Nanobody substitutions against a TetR/AcrR family regulator

The target was a TetR/AcrR family transcriptional regulator C-terminal domain-containing protein from Gammaproteobacteria.

Target sequence: MRRHVAALLVPAATTPALPLKGRLRHVGQGILEHALQADTLAMMRLVVGTSNRTPLLAAEVNRIGWEGGFARVRSAILAGPDQPTDPDALARQFIDLVFAPHQLRALLGEDRGDLIQGIPARVEWGLRLVGVDGVR

Starting nanobody (VHH), numbered sequentially: EVQLVESGGGLVQPGGSLRLSCAASGRTFGLYSMGWFRQAPGQEREFVALIYRLGGITDYSDSAKGRFTISRDNAKNTVYLQMNSLKPEDTGVYFCAAIRTGVPEFSYWGQGTQVTVSS

Here is the predicted structure of the unmutated complex.
Amino acid sequence: MRRHVAALLVPAATTPALPLKGRLRHVGQGILEHALQADTLAMMRLVVGTSNRTPLLAAEVNRIGWEGGFARVRSAILAGPDQPTDPDALARQFIDLVFAPHQLRALLGEDRGDLIQGIPARVEWGLRLVGVDGVR
Amino acid sequence: EVQLVESGGGLVQPGGSLRLSCAASGRTFGLYSMGWFRQAPGQEREFVALIYRLGGITDYSDSAKGRFTISRDNAKNTVYLQMNSLKPEDTGVYFCAAIRTGVPEFSYWGQGTQVTVSS
Repeated sequence: MRRHVAALLVPAATTPALPLKGRLRHVGQGILEHALQADTLAMMRLVVGTSNRTPLLAAEVNRIGWEGGFARVRSAILAGPDQPTDPDALARQFIDLVFAPHQLRALLGEDRGDLIQGIPARVEWGLRLVGVDGVR
Repeated sequence: EVQLVESGGGLVQPGGSLRLSCAASGRTFGLYSMGWFRQAPGQEREFVALIYRLGGITDYSDSAKGRFTISRDNAKNTVYLQMNSLKPEDTGVYFCAAIRTGVPEFSYWGQGTQVTVSS
């Protein structure tokens, strides 16, 4: 189960697909769309709702989700030749800035459609804050 | 499941313009971000432009910025690349490609259309 939290990927791309900013934009939108899927939200409601009875399981599910998101962002950064100074730091900053508030807002009853519509603006905001204005 | 067919390539003088089209058929066009790539003989395929499925946001390579414009018409299941101020360095086969949200690489590719800029 745990080894499938990070999405299984097709074999590595044969060419660099996008500039760094584009790779981050693409993966950020994908992570947020996945996090807002009805099945994902239903699972997270169950985990949150039972967390007091099964706190070690709930903590493990949360850790796997964050490590999976970090790994996917890191993989996107490393997929091309235009590398930042510290790929791991950028990946951590980006996932932390982009991901957390949208899923929680959905779990607390905010409209899923409105949140999905807001994904591009959220990702662009994250790109600005981590300072990805070009290649390093 | 998605078939992509490029058209609009040809021979043009430096400084000229071409408009490439990519017609998509098959599964839902709106699920994909759409891009253009190009490849000169003996070179690796390189990114040119991408238009995202959400928000109409676009990305361009440094060589394309200011000269090329990507757009999409969802009613016609078509993506376009308007290429202005063409240079000999733009010569190559141009490929249309489709990528789903959350995957690391483009899943569908067209056969390509030749663009030749020569003087």

All structures, and all gains and losses in binding, are computational estimates rather than measurements.

Step 1. Put simply, D59P made the binder's predicted grip on the target much weaker. D59, in CDR2, had formed a salt bridge with target R25. Proline removed the charge and constrained the backbone, and the variant could not be placed reliably on the target.

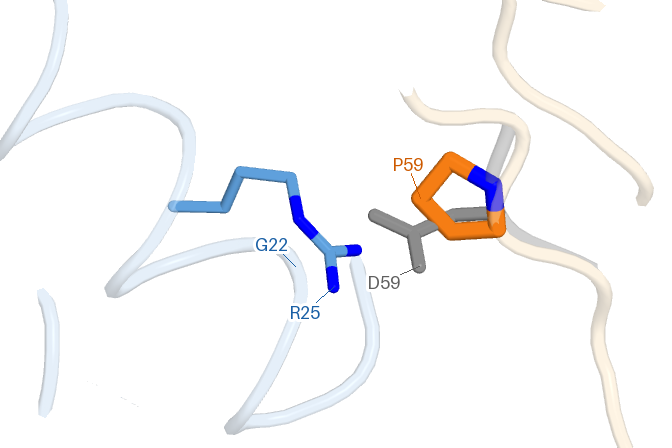
D59P laid onto the earlier pose near target G22 and R25, with the old side chain gray, the new one orange and target residues blue. Dashes in these pictures mark polar contacts in a single prediction; only those that persist from model to model count as bonds in the text.

Step 2. Carrying D59S, the binder was predicted to be far weaker than the template, again with an uncertain position. Serine spared the backbone proline's constraint, so the shared loss of the salt bridge to target R25 was the likelier cause.

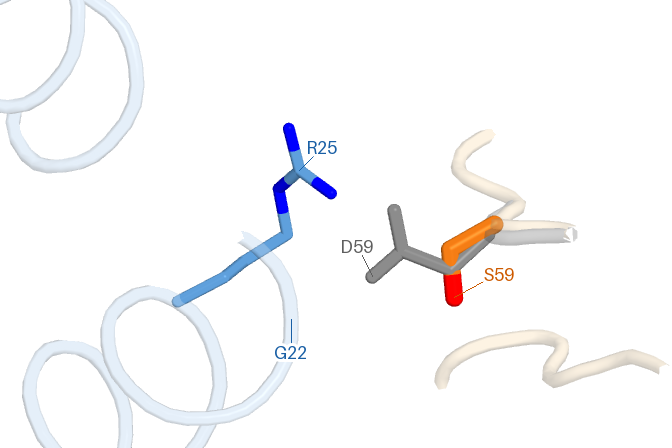
D59S laid onto the earlier pose near target G22 and R25.

Step 3. L54V+G55R was evaluated next, and the result was a much looser binder in the model. In CDR2, L54 had rested against target E33, I119 and P120, while G55 grazed P120. No dependable complex emerged. Valine's shorter reach or arginine's bulk could have been responsible.

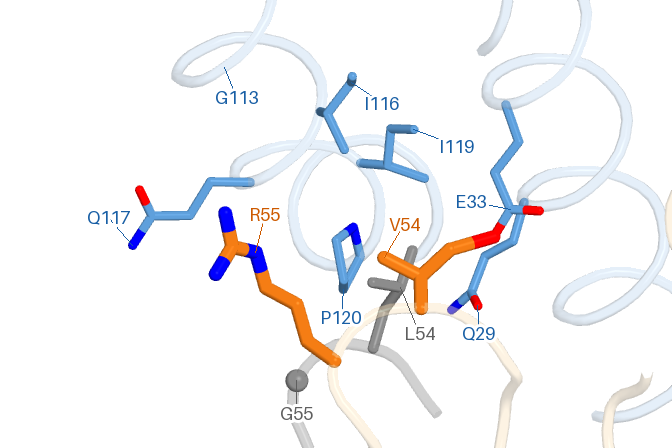
L54V+G55R with target Q29, E33, G113, I116, Q117, I119 and P120.

Step 4. Y52F made the binder stick far less tightly in the prediction, leaving its placement unresolved. Y52, in CDR2, had lain against target R25 and H26 and hydrogen-bonded to the backbone of G22. Phenylalanine lacks only the hydroxyl, which suggested that this bond was an important anchor.

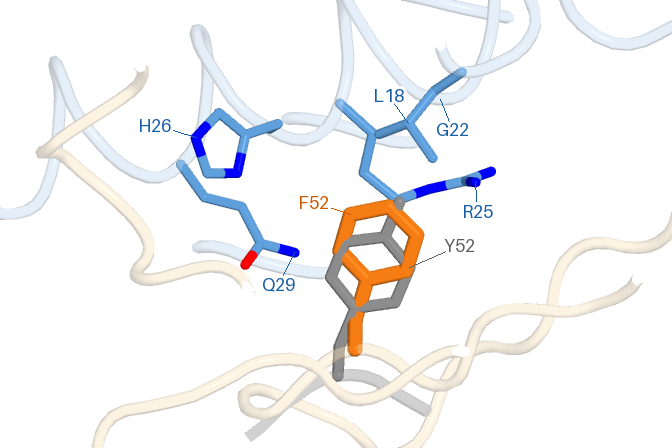
Y52F with target L18, G22, R25, H26 and Q29.

Step 5. With V103A, the binder was predicted to be stronger, and it became the template. This CDR3 position kept its backbone hydrogen bond to target H26, and the neighbouring binder G102 gained one to the same residue. The smaller side chain may have let the loop settle closer.

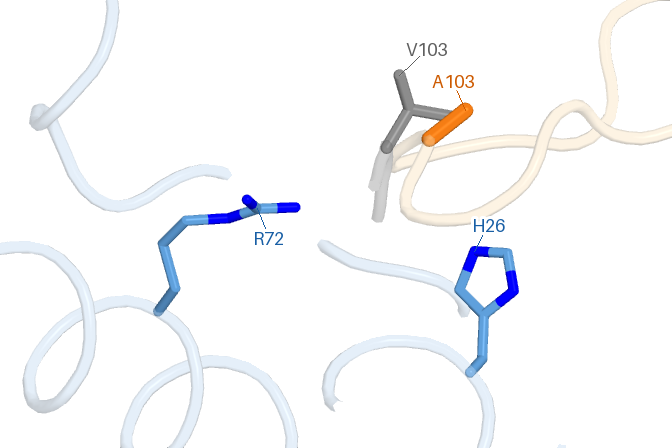
V103A with target H26 and R72.

Step 6. D59S was evaluated again, now alongside A103, and gave a far looser predicted binder with no trustworthy placement. The extra CDR3 hydrogen bond apparently could not make up for losing the salt bridge to target R25.

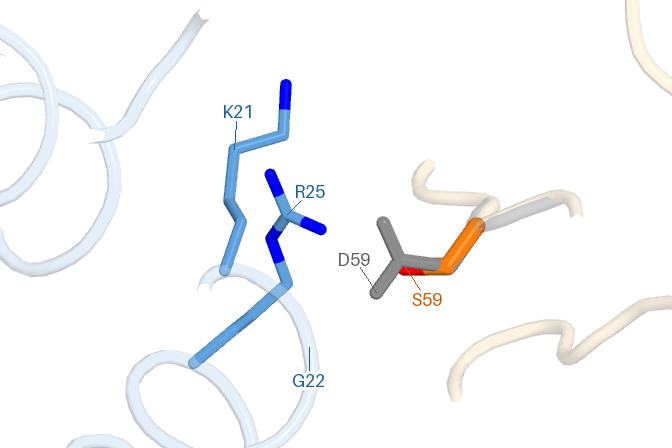
D59S laid onto the earlier pose near target K21, G22 and R25.

Step 7. In short, P104E weakened predicted binding. P104, in CDR3, had sat against T14 in a target loop, whereas glutamate only brushed T14, T15 and P16. Proline's compact ring probably suited this uncharged stretch better and may also have steadied CDR3.

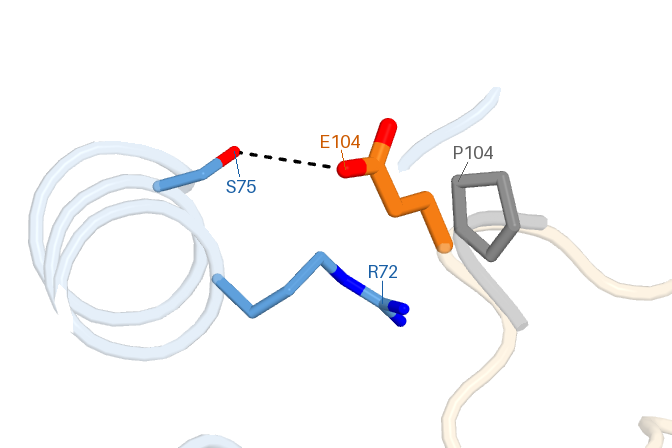
P104E, with the old binder laid onto the new pose, near target R72 and S75.

Step 8. Carrying T101K, the binder was expected to be weaker than the template. T101, in CDR3, had fitted against target Q29, while lysine merely skimmed H26, E33 and Q37. The binder moved, bringing its framework F37 and R45 against target P16 and giving its Y52 a hydrogen bond to target R25. Lysine formed no salt bridge with E33 and was perhaps too long for the original fit.

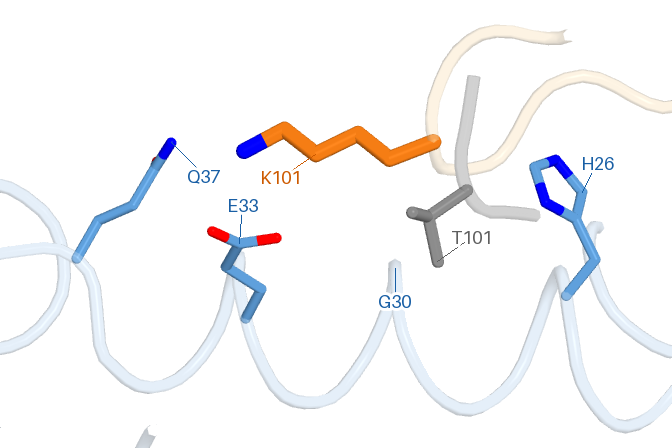
T101K, with the old binder laid onto the new pose, near target H26, G30, E33 and Q37.

Step 9. Y52G+P104G was evaluated, and the modelled binder was far looser, with no reliable binding position. The pair stripped away the tyrosine that met target G22, R25 and H26 and the proline that met T14. Both positions had already proved sensitive alone, so either could have contributed.

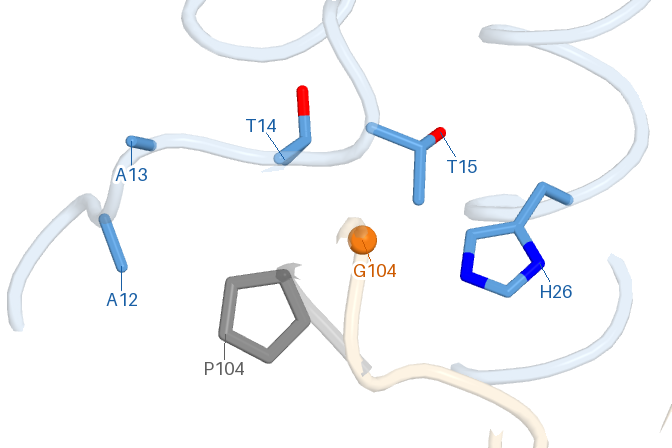
P104G laid onto the earlier pose near target A12, A13, T14, T15 and H26.

Step 10. D59Y+T101S sharply reduced predicted binding and left the complex ill defined. Tyrosine could not reproduce the salt bridge to target R25, and serine trimmed the side chain that had met target Q29. The charge loss fitted the earlier results at position 59, though serine's share was unknown.

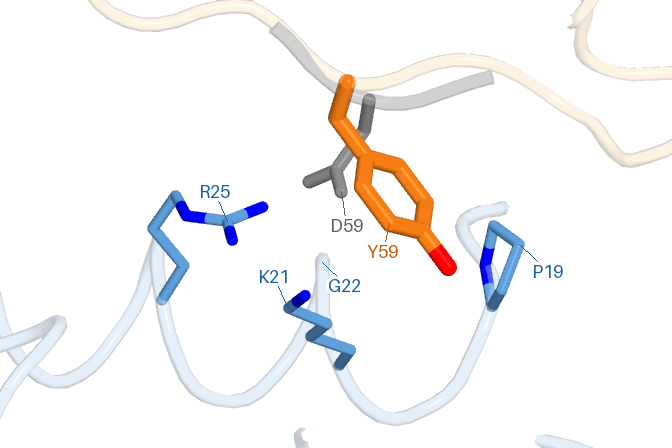
D59Y with target P19, K21, G22 and R25.

Step 11. Carrying I57P, the binder was predicted to be stronger and became the template. In CDR2, isoleucine had touched target R25, P120 and E124, and proline kept R25 and E124. Binder L54 also lost P120, but Y52 gained contact with target Q29 and the G55 backbone hydrogen-bonded to it. Proline may have held the loop in a shape that favored Q29.

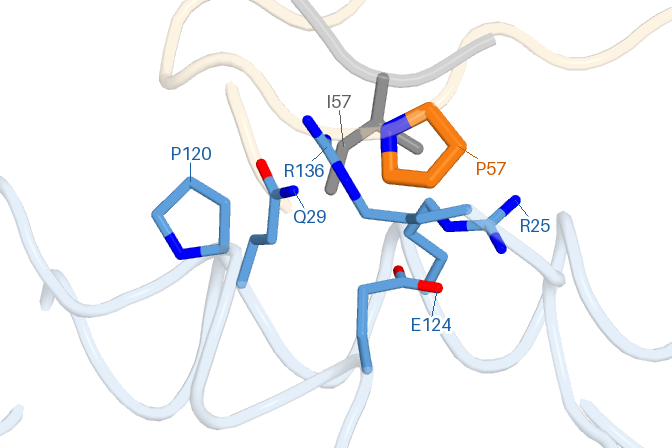
I57P with target R25, Q29, P120, E124 and R136.

Step 12. T58A+E105H was evaluated, and the resulting binder was computed to be tighter, so both substitutions entered the template. Before and after, CDR2 position 58 only grazed target R25, and CDR3 position 105 only grazed target T14. These contacts did not explain the gain, and neither substitution was tested alone.

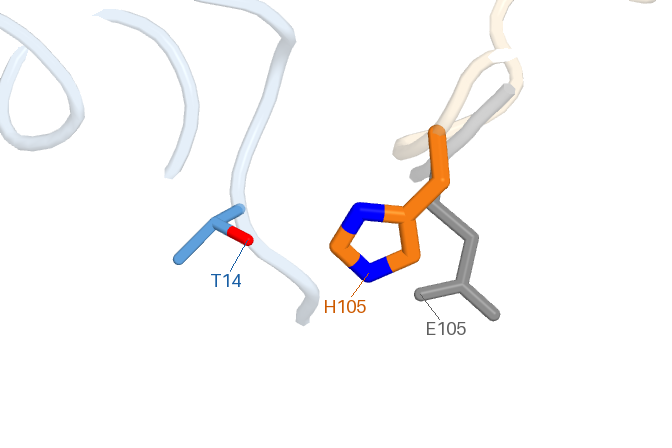
E105H with target T14.

Step 13. Put simply, R53G loosened the predicted hold on the target. R53, in CDR2, had formed a salt bridge with target E33, and glycine made no lasting contact. The charge pair appeared useful, although removing it cost less than removing the one at binder D59 had.

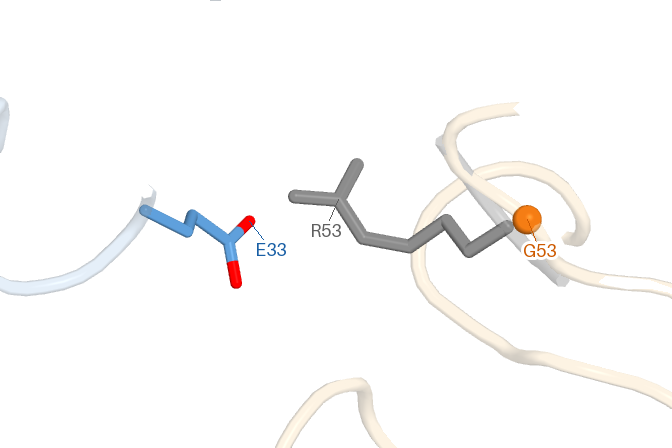
R53G with target E33.

Step 14. With G102P, the binder was expected to be far weaker. The G102 backbone had hydrogen-bonded to target H26 and R72. Proline kept neither bond, and binder T101 lost its contact with target Q29. Proline lacks an amide hydrogen and cannot adopt many of glycine's conformations, so it probably distorted this part of CDR3.

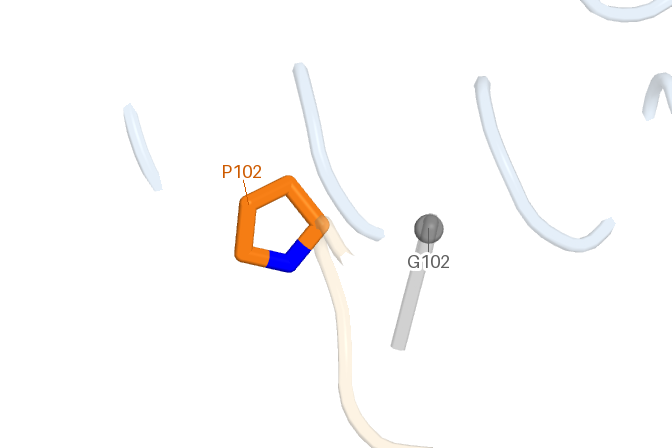
G102P, with the old binder laid onto the new pose and no target residue close enough to be drawn.

Step 15. The evaluation of L54T+A58E gave a much looser predicted binder. Leucine had nestled against target Q29, E33 and I119, whereas threonine offered only a hydrogen bond to Q29. Position 58 still just brushed target R25, with no new salt bridge. Lost nonpolar contact was a plausible cause, but the glutamate could not be excluded.

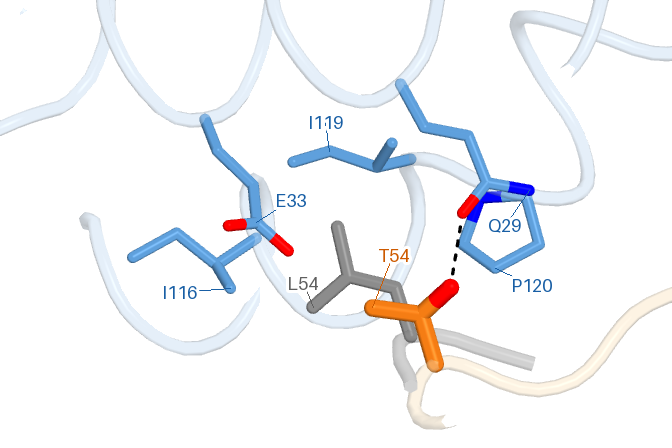
L54T with target Q29, E33, I116, I119 and P120.

Step 16. R100T+F106I made the modelled binder stick much less tightly. These CDR3 residues had only lightly touched target H26 and P16, respectively. T100 gained a backbone hydrogen bond to H26, and I106 stayed marginal. The binder repositioned, with its R45 meeting target P16 and its P104 meeting target R23 and H26. Binder Y52 and T101 lost target Q29, and binder P57 lost target R25. One or both original residues may have supported the loop's shape.

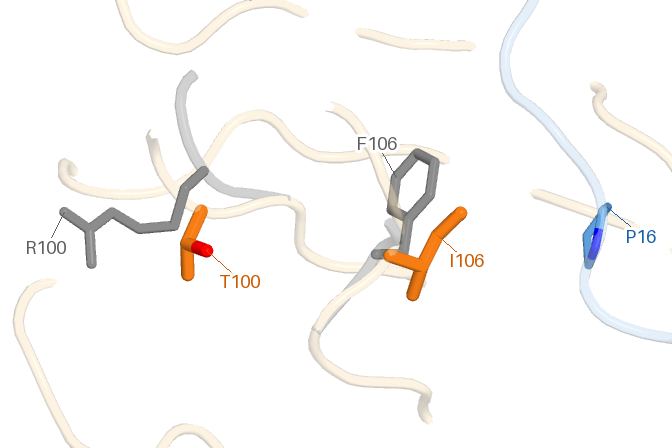
R100T+F106I, with the old binder laid onto the new pose, near target P16.

Step 17. Carrying Y52D, the binder was predicted to be far weaker than the template. Aspartate kept the contact with target Q29 but gave up R25, H26 and the hydrogen bond to G22. Together with Y52F, this suggested that the site needed a hydroxyl held out at the length of an aromatic ring.

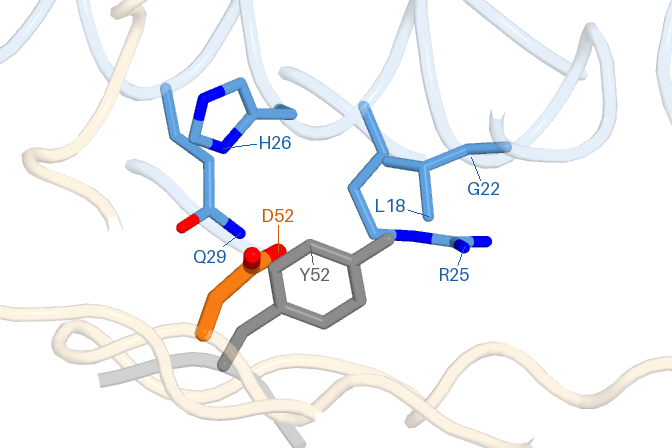
Y52D with target L18, G22, R25, H26 and Q29.

Step 18. R53Q+L54H was evaluated, and the binder came out looser in the prediction. Glutamine reduced the salt bridge with target E33 to a hydrogen bond. Histidine retained leucine's contacts with target Q29, E33 and I119 and added a hydrogen bond to E33. As with R53G, the missing charge may have mattered, though the two effects were not separated.

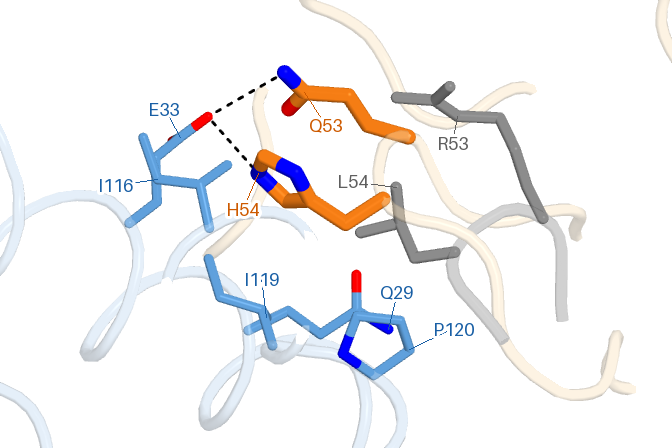
R53Q+L54H with target Q29, E33, I116, I119 and P120.

The best design was the template from step 12, carrying I57P+T58A+V103A+E105H. It was predicted to bind far better than the starting nanobody, with a confidently modelled interface.

Final sequence: EVQLVESGGGLVQPGGSLRLSCAASGRTFGLYSMGWFRQAPGQEREFVALIYRLGGPADYSDSAKGRFTISRDNAKNTVYLQMNSLKPEDTGVYFCAAIRTGAPHFSYWGQGTQVTVSS

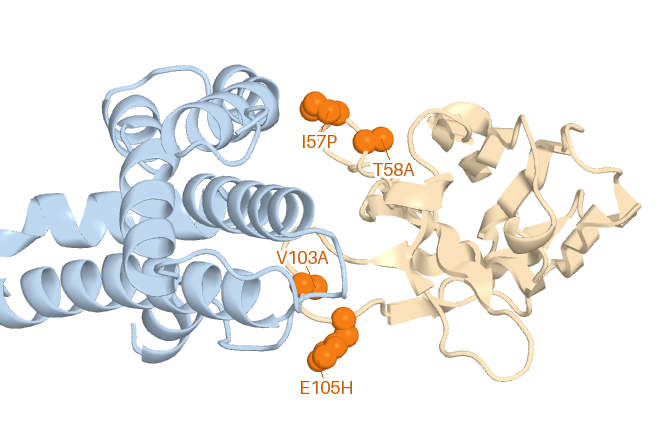
The whole final complex, with the target pale blue, the binder pale orange and side chains that differ from the start as orange spheres.

The predictions favored a binder that gripped the target helix from G22 to E33 with both CDR2 and CDR3. In CDR2, that meant aspartate at 59 for target R25, arginine at 53 for target E33, and tyrosine at 52 reaching the target G22 backbone. Proline at 57 was preferred to isoleucine. Leucine at 54 covered target Q29, E33 and I119, although its replacements were only tested in pairs.

In CDR3, the predictions favored compact residues: threonine at 101 against target Q29, glycine at 102 and alanine at 103 with their backbones bonded to target H26, and proline at 104. Binder I99 against target H26, and binder F47 and L50 against target L18, also formed part of the interface but were never varied. Binder A58 and H105 helped as a pair, for reasons that remained unclear.

The changes to avoid, according to the models, were neutralizing either salt bridge, removing the hydroxyl at 52, placing proline at 102, introducing long charged side chains at 101 or 104, and replacing R100 and F106 together. New contacts did not raise predicted binding in the variants where the binder moved out of its established position.